# Changing a minibinder against a HepT-like protein

The target is a HepT-like domain-containing protein from Coleofasciculus chthonoplastes.

Target sequence: MLVQRIEQELAQVQEAVTQTQRLINKLPQTQDDDMQNALIAAIALNMQSYYTGAERIFYEIAKEIDGDVPTGADWHRQVLEQLSVEIPTVRQAVLSQTTLIDLDEFRRFRHVVRSNYAHNLNPDLVVQLSEKLAICSQKLMQDIQVFMRGMGLG

Starting minibinder: QFYSASEVIQLLIEIILELADSEESRDSRSLSVSGLSAESLAYVQSALDSPEGIAFLRREREADGDDFEAFLEALRKLVRFLQDYFRRLQ

All structures and binding effects here are computational predictions, with no experimental measurements behind them.

## Candidate 1

I13M/L19T is predicted to be strongly deleterious. In the starting binder, Ile13 rests against target Gln19, Leu23 and Asn46, and Leu19 against target Met35. The longer methionine may fit poorly, and threonine offers less hydrophobic surface, but the candidate has no reliable modelled placement to check this against. The start remains the working design.

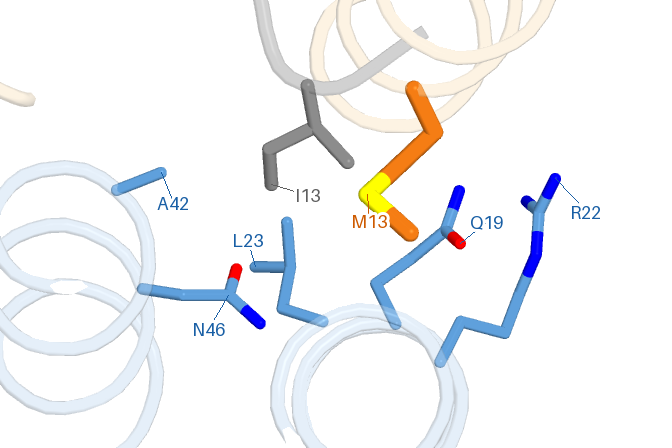
I13M laid onto the earlier pose near target Gln19, Leu23 and Asn46, with the old side chain gray, the new one orange and target residues blue. Only one of the repeated predictions is pictured each time, with dashes for its possible hydrogen bonds; the description keeps to bonds found in a majority of the models.

## Candidate 2

E14Y/A70E is expected to reduce affinity and is dropped. Binder Glu14 hydrogen-bonds to target Gln19 and forms a salt bridge with target Arg22, whereas tyrosine makes no lasting contact. Binder Glu70 keeps alanine's contact with target Arg114 and also reaches Tyr117. Removing the acid at 14 is the likelier cost, though it is not isolated.

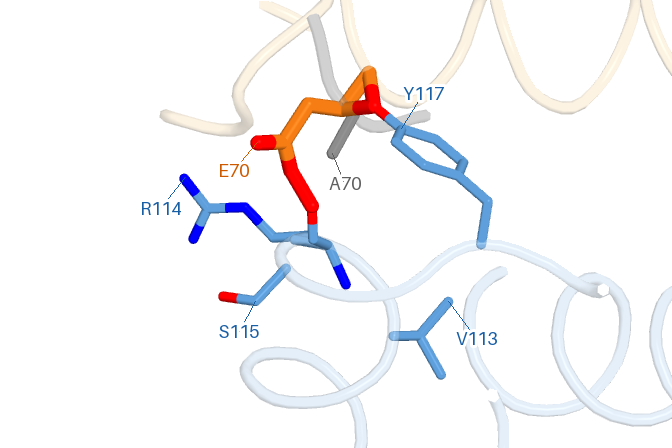
A70E beside target Arg114 and Tyr117.

## Candidate 3

With E14A/D67Y/F71Q, the modelled interaction gets much weaker. The binder gives up the acids that pair with target Arg22 (Glu14) and with Arg110 and Arg114 (Asp67), plus the Phe71 ring against target Leu45. Any of these could matter, and the new arrangement is too uncertain to interpret. None is kept.

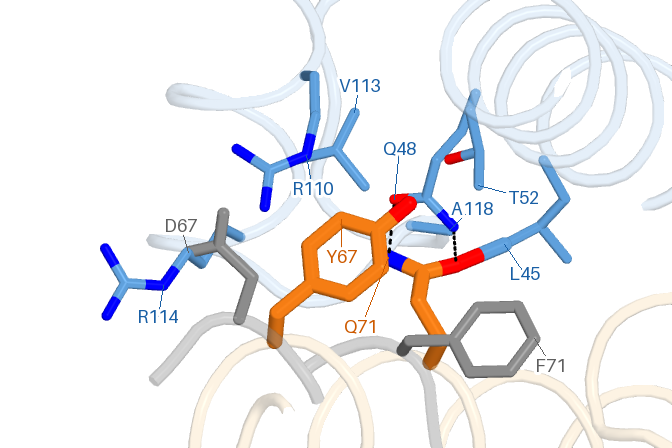
D67Y/F71Q near target Leu45, Arg110 and Arg114.

## Candidate 4

R61S/D66L gives a predicted loss and is set aside. Both original side chains only graze the target. Binder Ser61 gains a backbone hydrogen bond with target Arg114, while Leu66 finds no steady partner. Elsewhere, binder Glu62 approaches the like-charged target Glu55, and binder Ala63 leaves target Trp75, so the cost may be indirect.

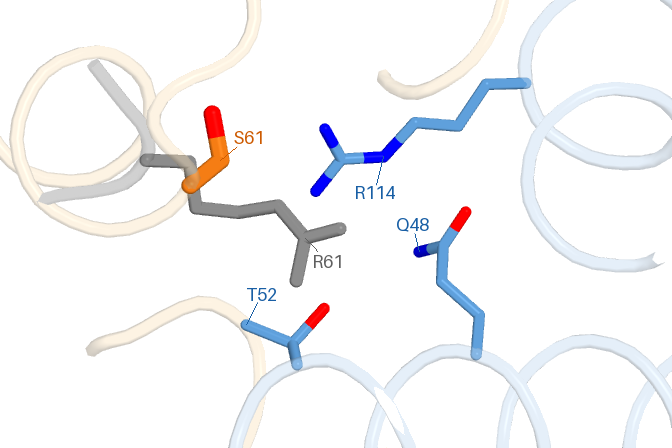
R61S with target Gln48, Thr52 and Arg114.

## Candidate 5

D21Y/E23P is predicted to weaken binding greatly and is discarded. Binder Asp21 had a salt bridge with target Lys26, and Glu23 a hydrogen bond to the backbone of target Asp32. Tyrosine lacks the charge, and proline may distort the binder's first helix, but no dependable pose emerges to separate these explanations.

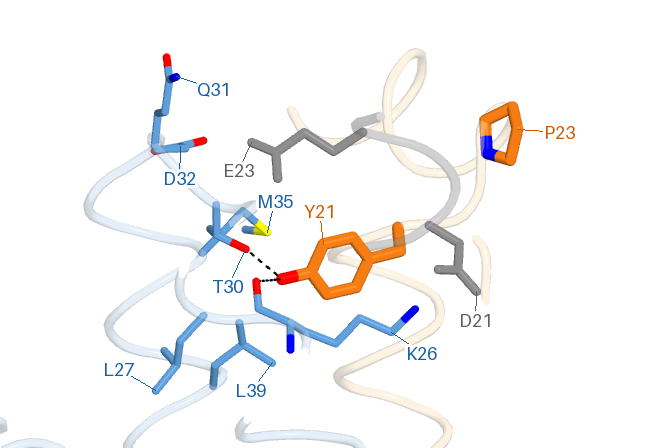
D21Y/E23P near target Lys26, Thr30 and Asp32.

## Candidate 6

D64E/L75V/L78V is predicted to be deleterious, so the working design stands. Binder Val75 scarcely reaches target Leu45, which leucine contacted, and position 78 shifts from target Ala38 to Ala41. Binder Glu64 gains a salt bridge with target Arg56, but binder Asp67 loses its bridge to Arg110. Shorter hydrophobic side chains and rearranged charge pairs may both contribute.

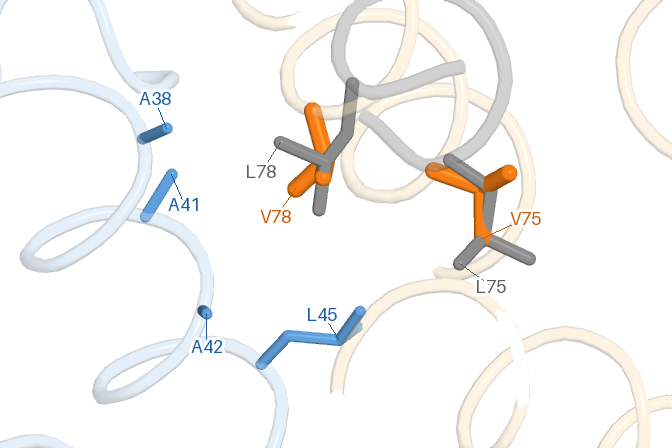
L75V/L78V facing target Ala38, Ala41 and Leu45.

## Candidate 7

E23R/E73V is predicted to be neutral and is not adopted. Binder Arg23 replaces an acid close to target Asp32 and forms a salt bridge with it. Binder Val73, however, loses glutamate's hydrogen bond and packing with target Tyr117. The effects may cancel, or both may be small.

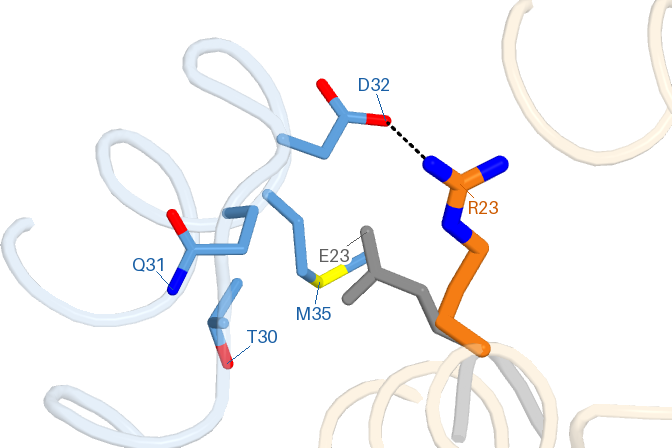
E23R beside target Asp32.

## Candidate 8

Q10N/L17I/E24V leaves predicted affinity about level, and the working design is unchanged. Binder Asn10 loses the hydrogen bond to target Gln19. Binder Ile17 keeps contact with target Arg22 and Leu23 and adds Lys26, while Val24 still meets target Gln29 but cannot pair with Lys26. That salt bridge appears dispensable in this combination.

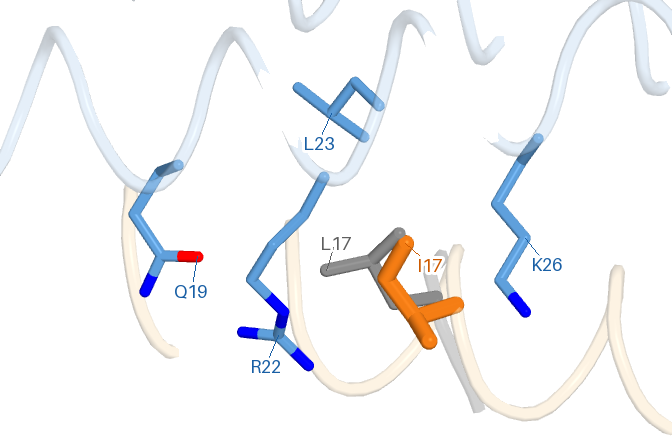
L17I against target Arg22, Leu23 and Lys26.

## Candidate 9

D64A/K77Q/Y85A brings a large predicted loss and is rejected. Binder Asp64 and Lys77 had only marginal target contacts, while Tyr85 lay against target Met35. Removing that ring could expose hydrophobic surface, and removing the aspartate could unsettle its loop. With no trustworthy placement, the cause stays open.

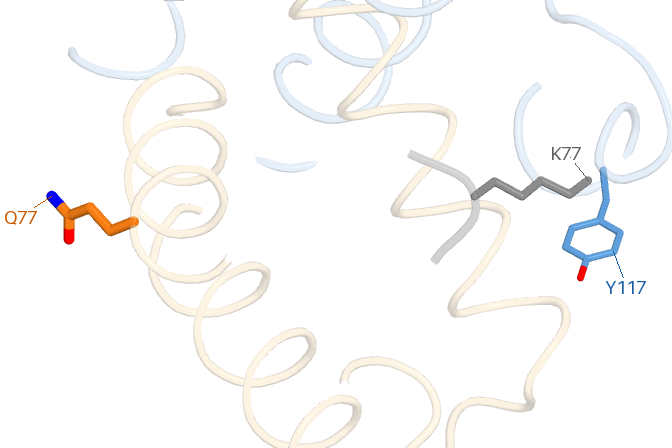
K77Q laid onto the earlier pose near target Tyr117.

## Candidate 10

For E24T/E73K/K77W, the modelled interaction stays about as strong, and the changes are not kept. Binder Trp77 spreads across target Ala41, Ala118 and His119. Binder Thr24 loses the salt bridge to target Lys26, and Lys73 touches target Tyr117 without the former hydrogen bond. The added aromatic surface brings no net benefit here.

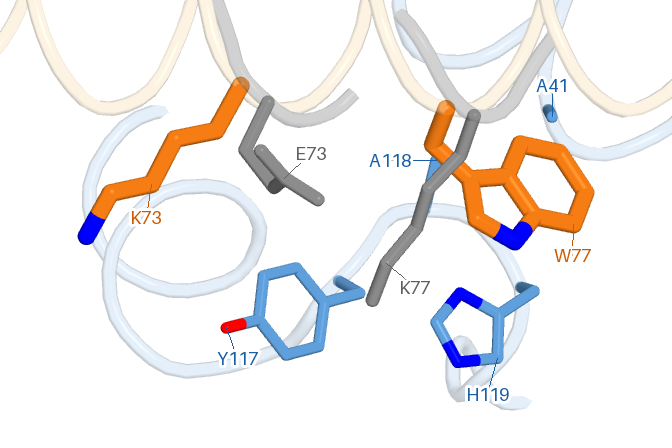
E73K/K77W near target Ala41, Tyr117, Ala118 and His119.

## Candidate 11

Q10N/A20V/A63Q is expected to enhance affinity and becomes the working design. Binder Val20 keeps alanine's contact with target Lys26 and extends to Met35 and Leu39, plausibly filling a hydrophobic space. Binder Gln63 lies against target Tyr59 and Trp75, giving up a backbone hydrogen bond to His76. Binder Asn10 hydrogen-bonds to target Glu15 in place of Gln19. Q10N also appeared in a neutral candidate, which hints at the other two changes without singling either out.

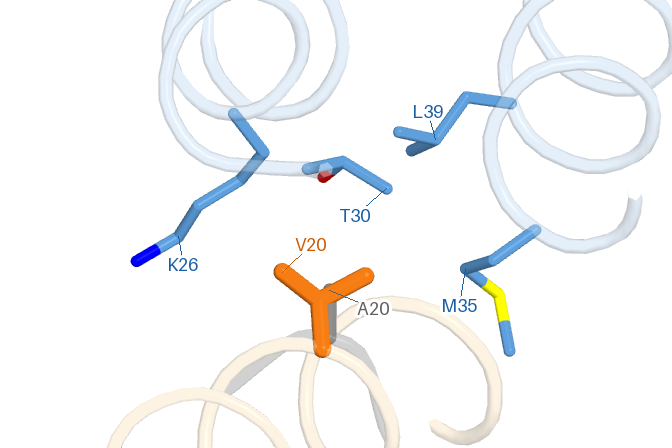
A20V among target Lys26, Met35 and Leu39.

## Candidate 12

I13T/R61Y/F81I is predicted to be beneficial, and all three changes carry forward. Binder Thr13 stays against target Gln19 and Leu23 and adds a hydrogen bond to Asn46. A compact side chain with a hydroxyl may suit this partly polar site better than the methionine tried earlier. Binder Tyr61 hydrogen-bonds to target Gln48, which arginine only brushed. Binder Ile81 keeps target Asp34 but loses phenylalanine's contacts with Met35 and Ala38, while binder Arg88 gains a salt bridge to target Asp32. The credit cannot be divided.

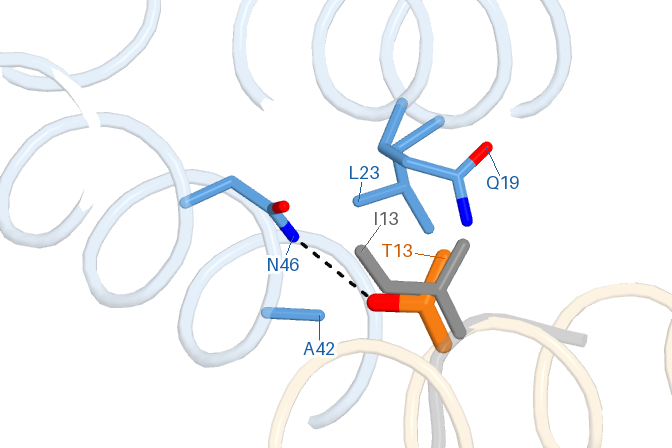
I13T with target Gln19, Leu23 and Asn46.

## Candidate 13

E60M/I81V makes no appreciable difference to predicted binding and is not retained. Binder Met60 loses glutamate's backbone hydrogen bond with target Arg56, and Val81 touches target Asp34 as isoleucine does. The hydrogen bond seems minor, and position 81 appears to accept either branched side chain.

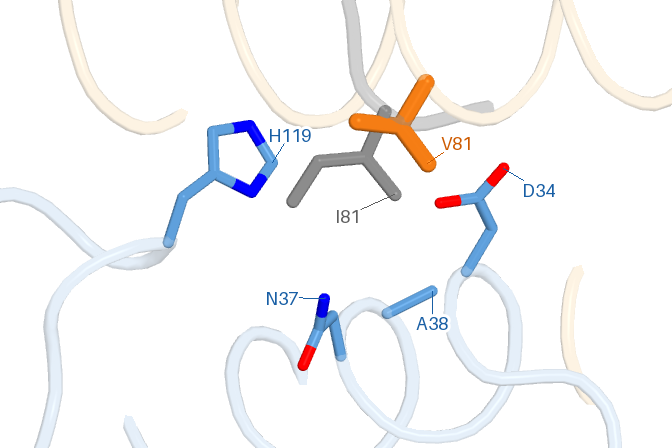
I81V near target Asp34, Asn37 and Ala38.

## Candidate 14

The predicted effect of A70H/L75M is neutral, leaving the working design in place. Binder His70 keeps contact with target Arg114 and adds a hydrogen bond to its backbone. Binder Met75 meets target Leu45 as leucine does, suggesting that it supplies the reach valine lacked.

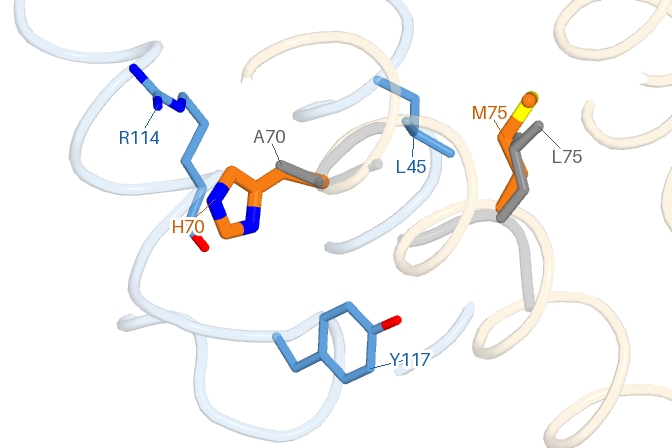
A70H/L75M beside target Leu45 and Arg114.

## Candidate 15

F56A/D84R is predicted to strengthen binding and becomes the working design. Binder Asp84 had no steady target contact, but arginine lies along target Asp34 and forms a salt bridge with it. A long, positive side chain suits this acidic patch and is the most direct explanation. Binder position 56 makes no lasting target contact in either form, though an effect through the binder's fold remains possible.

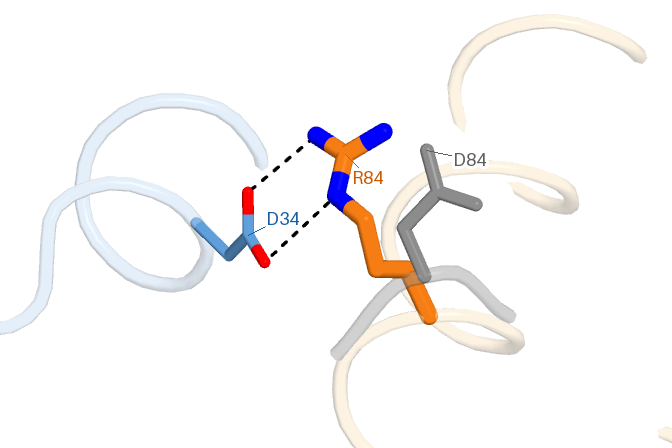
D84R beside target Asp34.

## Candidate 16

E14F/D64E/I81Q is expected to reduce affinity sharply and is dropped. Binder Phe14 loses glutamate's bonds to target Gln19 and Arg22. Binder Glu64 trades aspartate's hydrogen bond with target His76 for salt bridges to Arg56 and Arg110 and a backbone hydrogen bond with Trp75, while binder Asp67 loses its bridge to Arg114. Binder Gln81 hydrogen-bonds to the backbone of target Asp34 but gives up packing against Asp34, Asn37 and Ala38. The new polar bonds apparently cannot make up for these losses.

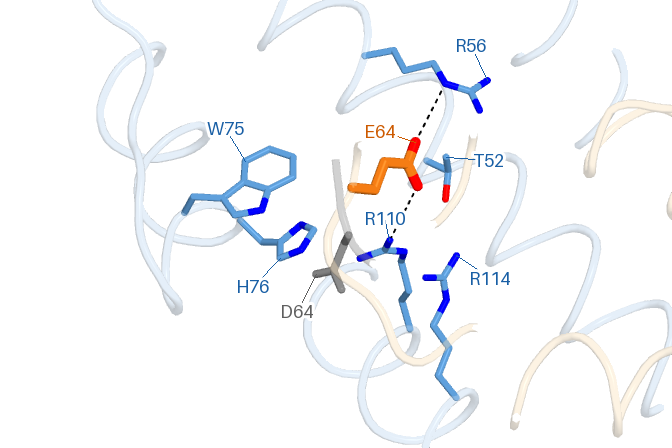
D64E among target Arg56, Trp75, His76 and Arg110.

## Candidate 17

With I16V/V20Y/L78I, the modelled interaction gets weaker, and the working design stays. Binder Val16 still meets target Ala38 and Leu39. Binder Tyr20 keeps target Lys26 and Met35 and adds a hydrogen bond to Gln29, while Ile78 shifts from target Ala38 toward Leu45. Binder Leu19, Glu24 and Tyr85 lose contacts nearby. The bulky tyrosine may displace its neighbours, although the contacts do not settle the cause.

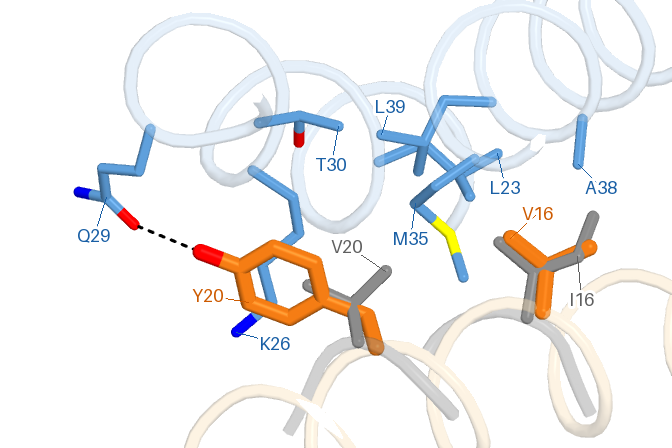
I16V/V20Y near target Lys26, Gln29, Met35 and Leu39.

## Candidate 18

D66E/E73A is predicted to be neutral and is not adopted. Binder Glu66 preserves the salt bridge to target Arg114, and Ala73 still touches target Tyr117. Either acid seems to serve at 66, and a third neutral candidate altering position 73 suggests that its glutamate matters little.

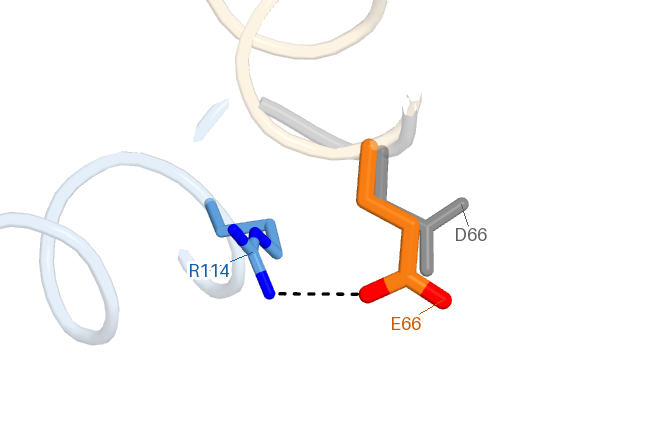
D66E beside target Arg114.

## The final design

Candidate 15 is the best overall, with a large predicted gain over the start and a confidently modelled interface. It carries Q10N/I13T/A20V/F56A/R61Y/A63Q/F81I/D84R.

Final sequence: QFYSASEVINLLTEIILELVDSEESRDSRSLSVSGLSAESLAYVQSALDSPEGIAALRREYEQDGDDFEAFLEALRKLVRILQRYFRRLQ

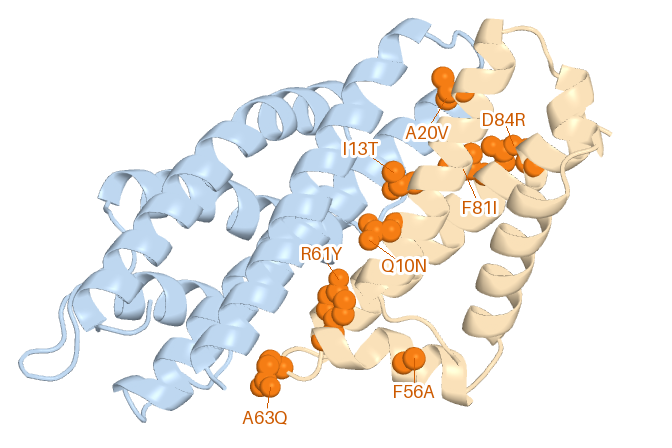
The final complex, with the target pale blue, the binder pale orange and side chains that differ from the start as orange spheres.

## What this target wants

The predictions favor a hydrophobic centre supplied by the binder's first and last helices. Binder Ile16, Leu17, Leu19, Val20, Phe71, Leu78, Ile81 and Tyr85 cover target Leu23, Met35, Ala38, Leu39, Ala41, Ala42 and Leu45. Fit seems to count more than bulk, with valine favored at binder position 20, leucine at 78, and isoleucine or valine at 81. Binder Thr13 adds a hydrogen bond to target Asn46, and Gln63 rests against target Tyr59 and Trp75.

Around this centre, the predictions favor complementary charges. Binder Glu14 pairs with target Arg22, Asp21 with Lys26, and the acids at 66 and 67 with the Arg110 and Arg114 patch. Binder Arg84 and Arg88 meet the acidic patch of target Asp32 and Asp34. Binder positions 24 and 73 appear tolerant.

The predictions argue against replacing binder Glu14, Asp64 or Leu78, since every candidate that does so shows a predicted loss. Proline in the first helix, tyrosine at 20, glutamine at 81 and alanine at 85 also warrant caution. All these changes came in combinations, so their individual effects remain inferences.